# A minibinder on the helical face of ribosomal protein L7ae

The binder covered a surface of the Eubacteriales 50S ribosomal protein L7ae formed by two helices, one near each end of the chain, and their neighboring loops. The surface had a hydrophobic center bordered largely by basic side chains.

Target sequence: MNNAKWLSMLGLARRAGKLAMGHDLALQSVRDGKAQLVLTARNASPRLVREFETAGQKRAKAPRMRALPCTIDEIHFALGYRAGVLTVEDAGFAARIEELLQQEEKEWS

Starting binder, 64 residues: VSEYIREHAELALELIREGMSKKTLIYAYDAIADLYERSEGDEEAQRLLRPALDELREAIRRMQ

Co-folded model of the target and the binder:
């Protein structure tokens, strides 16, 4: 379960202080223009996902947004917090996390 | 636990190879240093983390 590189990279981003976890912090991250990447849990409610899409569109440059292949419970187990949404606040971490997620999707197909 | 630690060290080193900015590498260094400090008393964890800290510090130093 914890062998996914993108999940471990999220843990590294958290330790670096560049991960906002949970609705309130993630929404503020988007509104402040800090969010470089918005990540939603696989089982995040459609309302939560739409809320962040809307908040991102209010920015002159919307952060990229991706669904994770893991549930809220799996995020809790791996990162220590029950979160349906996360933001990554550093461009380098965000780019690498996105690349790793794309690699996992490619291997699946 | 030691697989968790090894993976973090390896991922931090990947950031160097991927050509991440000095800013991102400094953030990664701080994260690995935090793990190192929290691993006091765990010799295997610190042994796994020290090479990553050394490589990150050297990479950051070279980026003037």
């Amino acid at each position: 379960m914890n062998n996914a590189k993108w999940l471990s990279m999220l843990g590294l981003a958290r330790r670096a202080g560049k991960l906002a976890m949970g609705h309130d912090l993630a929404l503020q991250s988007v509104r402040d223009g800090k969010a470089q990447l918005v990540l939603t849990a696989r089982n995040a409610s459609p309302r939560l996902v739409r809320e962040f899409e809307t908040a991102g569109q209010k920015r002159a440059k919307a952060p990229r947004m991706r669904a994770l292949p893991c549930t809220i419970d799996e995020i809790h187990f791996a990162l220590g917090y029950r979160a349906g949404v996360l933001t990554v606040e550093d461009a380098g971490f965000a780019a690498r996390i996105e690349e790793l997620l794309q690699q996992e999707e490619k291997e699946w197909s | 636990v030691s697989e968790y630690i090894r993976e973090h060290a390896e991922l931090a080193l990947e950031l160097i190879r991927e050509g991440m900015s000095k800013k991102t590498l400094i953030y990664a260094y701080d994260a690995i240093a935090d793990l190192y400090e929290r691993s006091e008393g765990d010799e295997e964890a610190q042994r796994l983390l020290r090479p990553a800290l050394d490589e990150l510090r050297e990479a950051i130093r070279r980026m003037q």

Binder helix 1 ran past target Ser8, Met9 and Arg96, while helix 2 crossed target Asp90, Phe93, Leu12 and Arg15. All structures and binding outcomes here were computed, and none was measured. Each candidate was built on and compared with the working design, the best one up to that point. Mutations always refer to the binder.

## Helix 1 beside target Ser8

According to the model, Leu11Phe likely diminished binding severely. Leu11 had rested against target Ser8 and Met9, and with phenylalanine there was no reliable bound structure. The rigid ring may have been too bulky for the space, and leucine stayed.

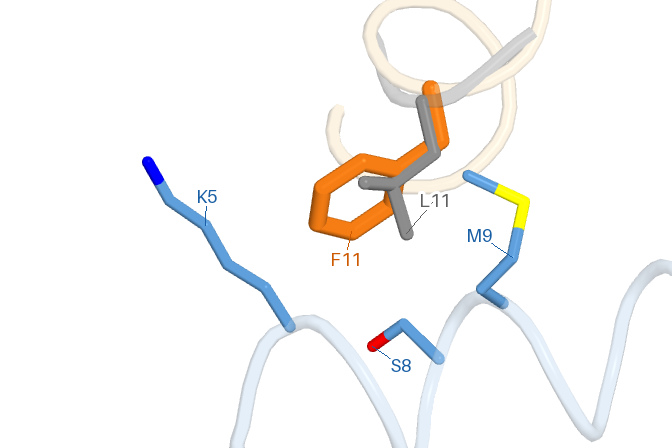
Leu11Phe near target Lys5, Ser8 and Met9, with the old side chain in gray, the new one in orange and target residues in blue. Only one of the repeated predictions is pictured each time, with dashes for its possible hydrogen bonds; a bond that most other predictions lack is treated as absent in the text.

Glu7Tyr was evaluated next, and the prediction was strongly unfavorable. Glu7 had touched and hydrogen-bonded to target Ser8, whereas the tyrosine candidate could not be placed with confidence. A large aromatic group perhaps fit poorly at this polar edge, and it was dropped.

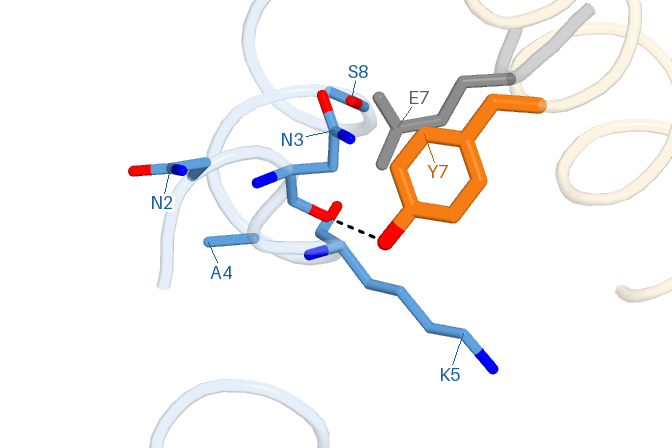
Glu7Tyr beside target Asn2, Asn3, Ala4, Lys5 and Ser8.

## The target's first helix, from Ser8 to Arg15

Under Leu35Pro, predicted binding was about the same. Proline still lay against target Arg15, and binder His8 gained contact with that arginine while binder Asp34 lost its salt bridge to it. Proline tends to strain a helix, and it was not adopted.

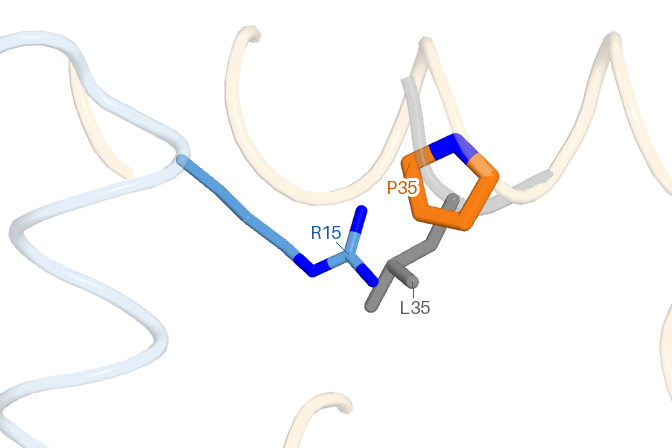
Leu35Pro next to target Arg15.

When Leu11Ser was applied, predicted binding went up. Serine kept the contact with target Met9 and exchanged target Ser8 for Leu12. Binder Glu7 let go of target Ser8, and binder Glu14 lost its salt bridge to target Lys5 but settled against Arg96. Together with the phenylalanine result, this suggested that a small side chain let the helix seat better. Ser11 entered the working design.

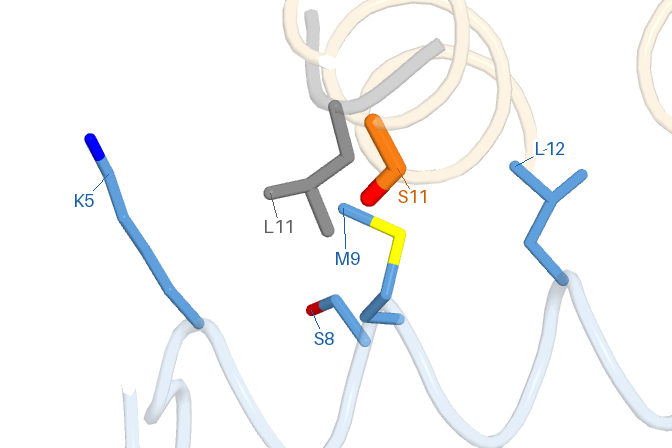
Leu11Ser among target Lys5, Ser8, Met9 and Leu12.

The Arg38Glu variant was expected to bind better. Arg38 on helix 2 had put a positive charge close to target Arg15, and glutamate turned that likely repulsion into a salt bridge. Binder Glu7 also gained a hydrogen bond to target Asn3. Glu38 was carried forward.

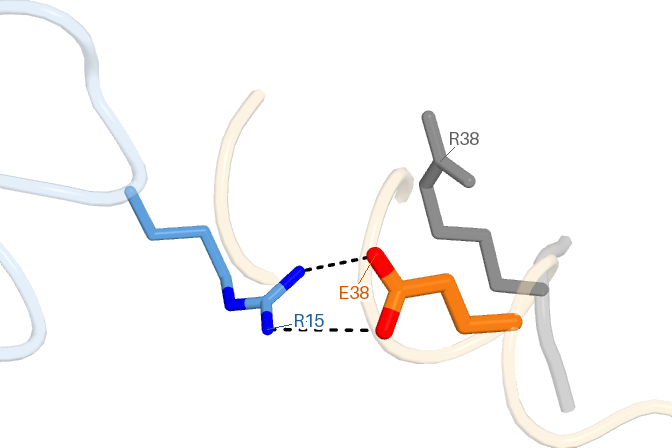
Arg38Glu facing target Arg15.

## Target Arg96 and Arg15

Glu14Gln with Glu38Lys greatly weakened modelled binding. Glu14 had touched target Met9 and formed a salt bridge with Arg96, while Glu38 had paired with target Arg15. The candidate, which gave no trustworthy complex, removed both acids and restored a positive charge at position 38. That plausibly explained the loss, though neither mutation could be blamed individually. Both were discarded.

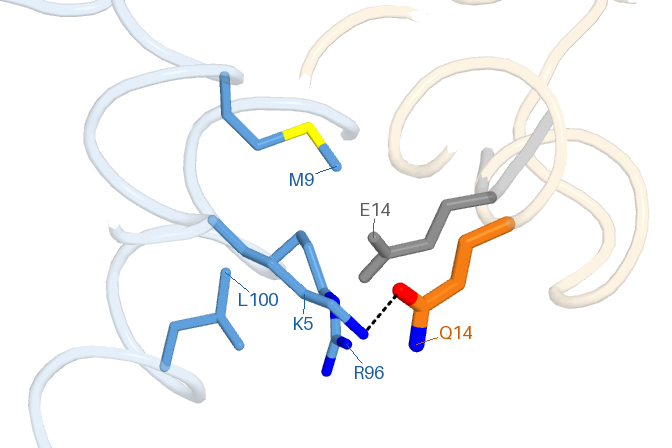
Glu14Gln near target Lys5, Met9, Arg96 and Leu100.

By the model's account, Glu18Gln likely reduced binding sharply. Glu18, late in helix 1, had lain against target Arg96 and formed a salt bridge with it, despite the nearby negative charge of target Glu99. With glutamine, the binder's placement became uncertain. This working design seemed to need the charge pair, so Glu18 remained.

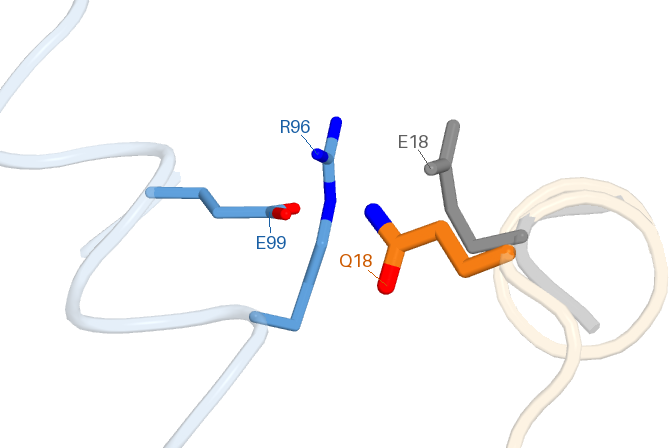
Glu18Gln laid onto the earlier design's pose, beside target Arg96 and Glu99.

For Asp34Thr, the computed call was neutral. Threonine gave up the aspartate's salt bridge and only grazed target Arg15. Binder Glu38, a helical turn away, may have supplied enough negative charge. The working design kept Asp34.

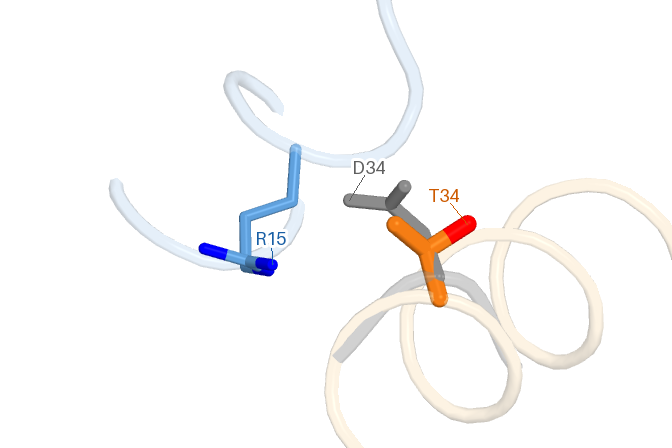
Asp34Thr near target Arg15.

## Helix 2 and the loop at target Asp90

With Asp30Lys, predicted binding was better. Neither side chain made a lasting contact with the target, so the contacts did not explain the gain. Lys30 was kept.

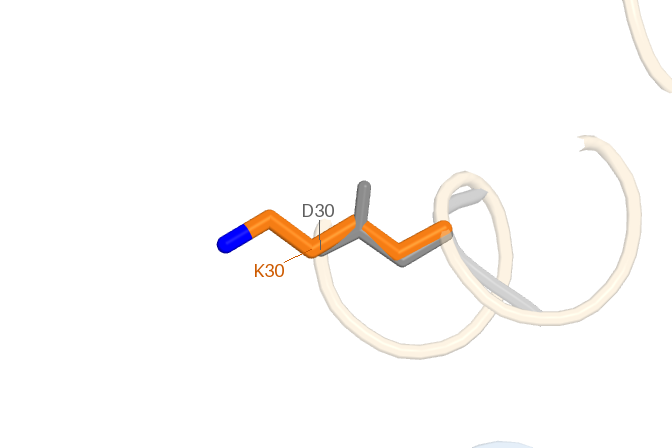
Asp30Lys, with no target residue close enough to be drawn.

Once Thr24Val was introduced, computed binding went down. Thr24 had hydrogen-bonded to target Asp90 and fitted against Asp90, Gly92 and Phe93, but valine barely reached them. New contacts included a salt bridge from binder Lys23 to target Asp90 and a hydrogen bond from binder Ser11 to target Ser8, while some packing on target Met9 and Leu12 disappeared. Valine is close to threonine in size and shape, so the missing hydroxyl was the likely cause. Thr24 stayed.

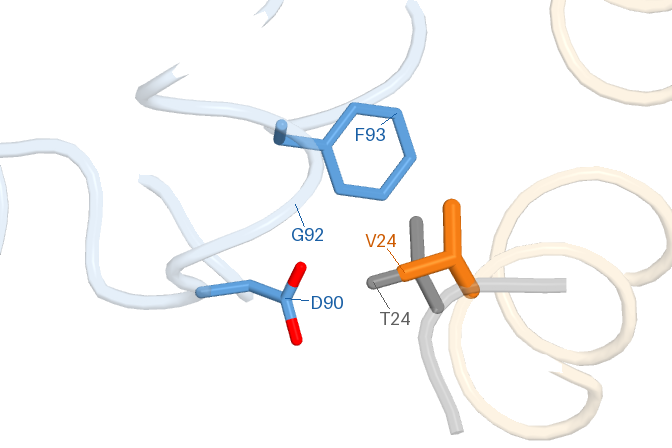
Thr24Val beside target Asp90, Gly92 and Phe93.

The candidate combining Glu14Asp and Tyr27Asn was predicted to be better able to bind. Asp14 lost the glutamate's packing but formed salt bridges with both target Lys5 and Arg96. Asn27 traded the tyrosine's hydrogen bond to target Lys18 for one to Asp90, while touching Lys18 and Phe93.

Elsewhere, binder Thr24 gained a hydrogen bond to the backbone of target Gly92, binder Glu10 paired with target Lys5, and binder His8 met target Ser8. Binder Ser11 lost touch with target Leu12. The shorter side chains may have allowed a closer fit, but their contributions could not be separated. Both joined the working design.

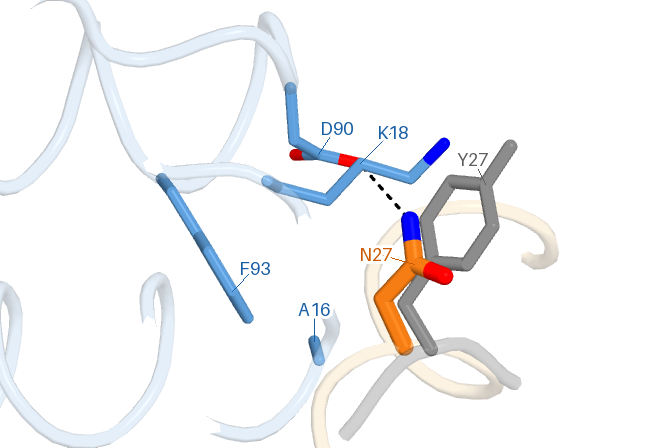
Tyr27Asn among target Ala16, Lys18, Asp90 and Phe93.

## Both helices, from the edges to the hydrophobic center

Glu18Gln, on this newer background, left predicted binding essentially as it was. Glutamine still rested on target Arg96, without the salt bridge or the like charge near target Glu99. Both bridges to target Lys5 also vanished, as did the contact between binder Asn27 and target Phe93, while binder Asp14 reached target Met9. The mutations adopted since the earlier attempt had perhaps made the interface less reliant on Glu18, which was nonetheless retained.

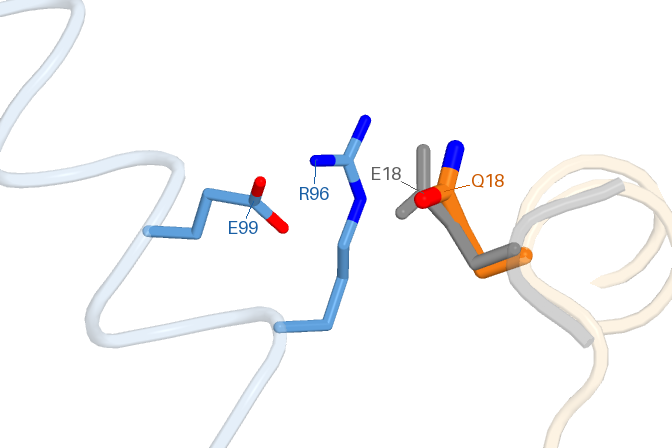
Glu18Gln beside target Arg96 and Glu99.

The model indicated that His8Ser likely had no real effect on binding. His8 on helix 1 had leaned on target Ser8 and Leu12, which the serine hardly touched. Binder Glu7 gained a backbone hydrogen bond with target Ser8, and binder Glu10 lost its bridge to target Lys5. The ring appeared dispensable, but the working design was left unchanged.

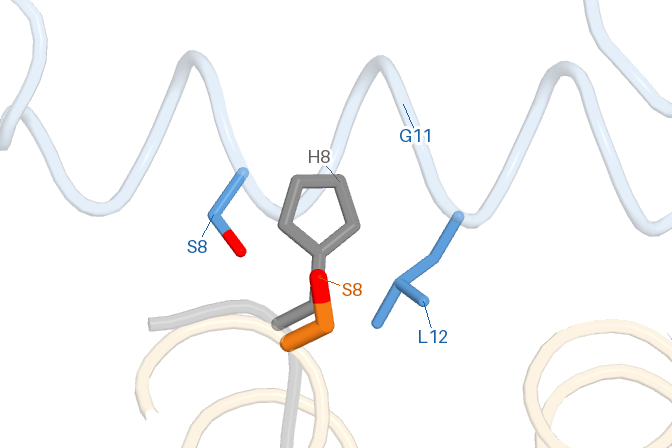
His8Ser near target Ser8, Gly11 and Leu12.

Ala12Met, Ile32Leu, Asp34Tyr and Leu35Gln were evaluated together, and the prediction was unfavorable. Met12 reached target Met9, Leu12 and Phe93, where alanine had only brushed Leu12, but binder Leu32 largely lost the isoleucine's contact with target Leu12. Tyr34 and Gln35 still touched target Arg15, though the salt bridge from position 34 was gone.

Binder Tyr4 also lost its hydrogen bond to target Arg15, Glu10 its bridge to target Lys5, and Ser11 its contact with target Met9. The added bulk may have disturbed the fit, but no single mutation could be held responsible. None was kept.

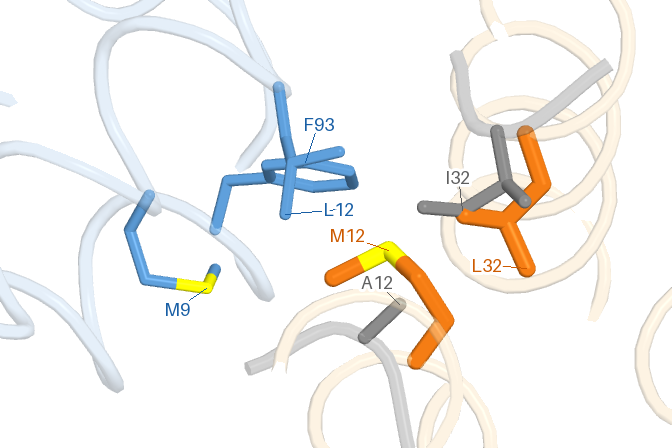
Ala12Met and Ile32Leu near target Met9, Leu12 and Phe93.

Under Tyr4Glu, Glu7Asn, His8Ser and Ala52Val, modelled binding improved. Glu4 replaced the tyrosine's hydrogen bond to target Arg15 with a salt bridge. Asn7 lay against target Ser8, whereas Glu7 had by then been touching target Ala4. Binder Ser8 just skimmed target Leu12, and position 52 on helix 3 had no steady contact before or after.

Binder Asp14 gained contact with target Met9, while both bridges to target Lys5 and the contact of binder Asn27 with target Phe93 were lost. Another acid at Arg15 was a plausible source of the gain, but only His8Ser had been tried alone, with a neutral result. All four were carried forward.

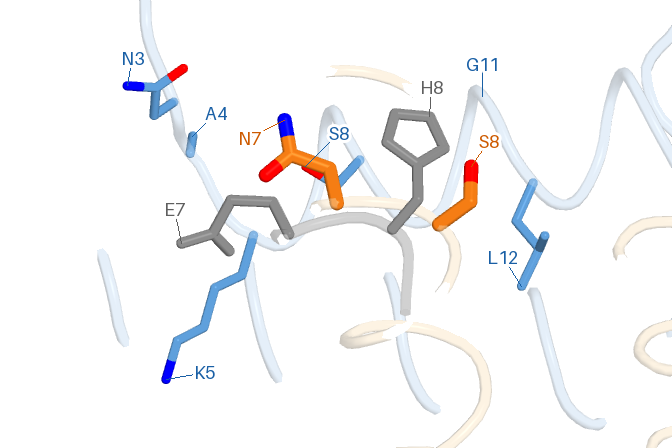
Glu7Asn and His8Ser beside target Asn3, Ala4, Lys5, Ser8, Gly11 and Leu12.

When Lys23Asn was applied, predicted binding stayed flat. Both side chains, near the start of helix 2, made only marginal contact with target Asp90, so there was probably little to lose. Lys23 remained.

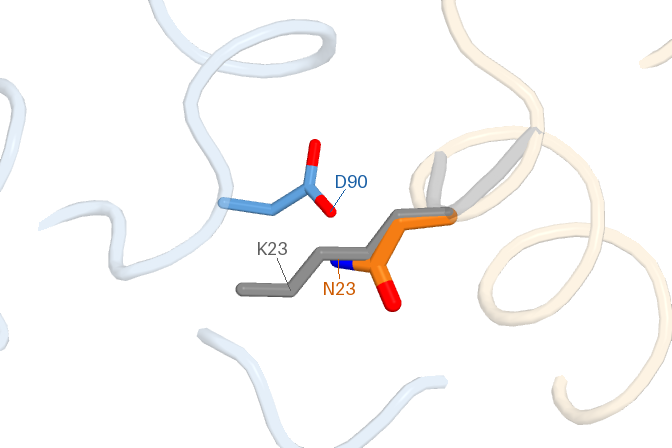
Lys23Asn near target Asp90.

## The whole interface

The best design carried Tyr4Glu, Glu7Asn, His8Ser, Leu11Ser, Glu14Asp, Tyr27Asn, Asp30Lys, Arg38Glu and Ala52Val. It was predicted to bind far better than the starting binder, with a confidently modelled interface.

Final sequence: VSEEIRNSAESALDLIREGMSKKTLINAYKAIADLYEESEGDEEAQRLLRPVLDELREAIRRMQ

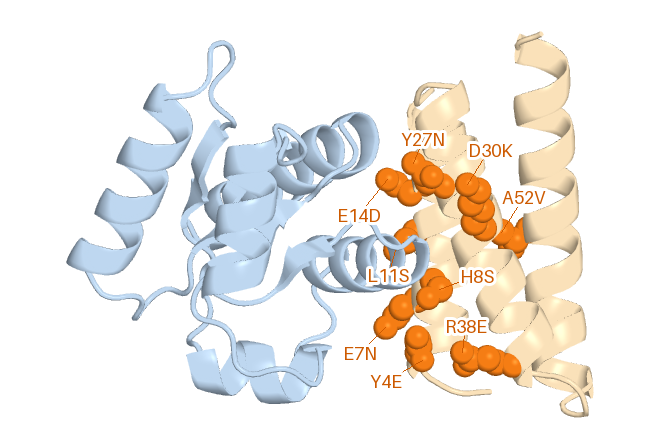
The final complex, with the target in pale blue, the binder in pale orange and side chains that differ from the start as orange spheres.

The predictions favored acids facing the target's two arginines. Binder Glu4, Asp34 and Glu38 surrounded target Arg15, with the clearest evidence at position 38, while Asp34 could be replaced. Binder Asp14 and Glu18 paired with target Arg96, although the need for Glu18 depended on the background. Salt bridges to target Lys5 appeared optional.

At target Asp90, the predictions favored compact hydrogen-bonding side chains, namely binder Thr24 and, on less direct evidence, Asn27. Binder Leu15, Met20, Ala31 and Ile32 supplied nonpolar packing across target Met9, Leu12, Ala16, Gly92 and Phe93, though none was varied alone. Position 11 did best with a small residue, and Lys30 helped for reasons that stayed unclear. The predictions argued against aromatic rings at binder positions 7 and 11, a positive charge at 38, and loss of the hydroxyl at 24.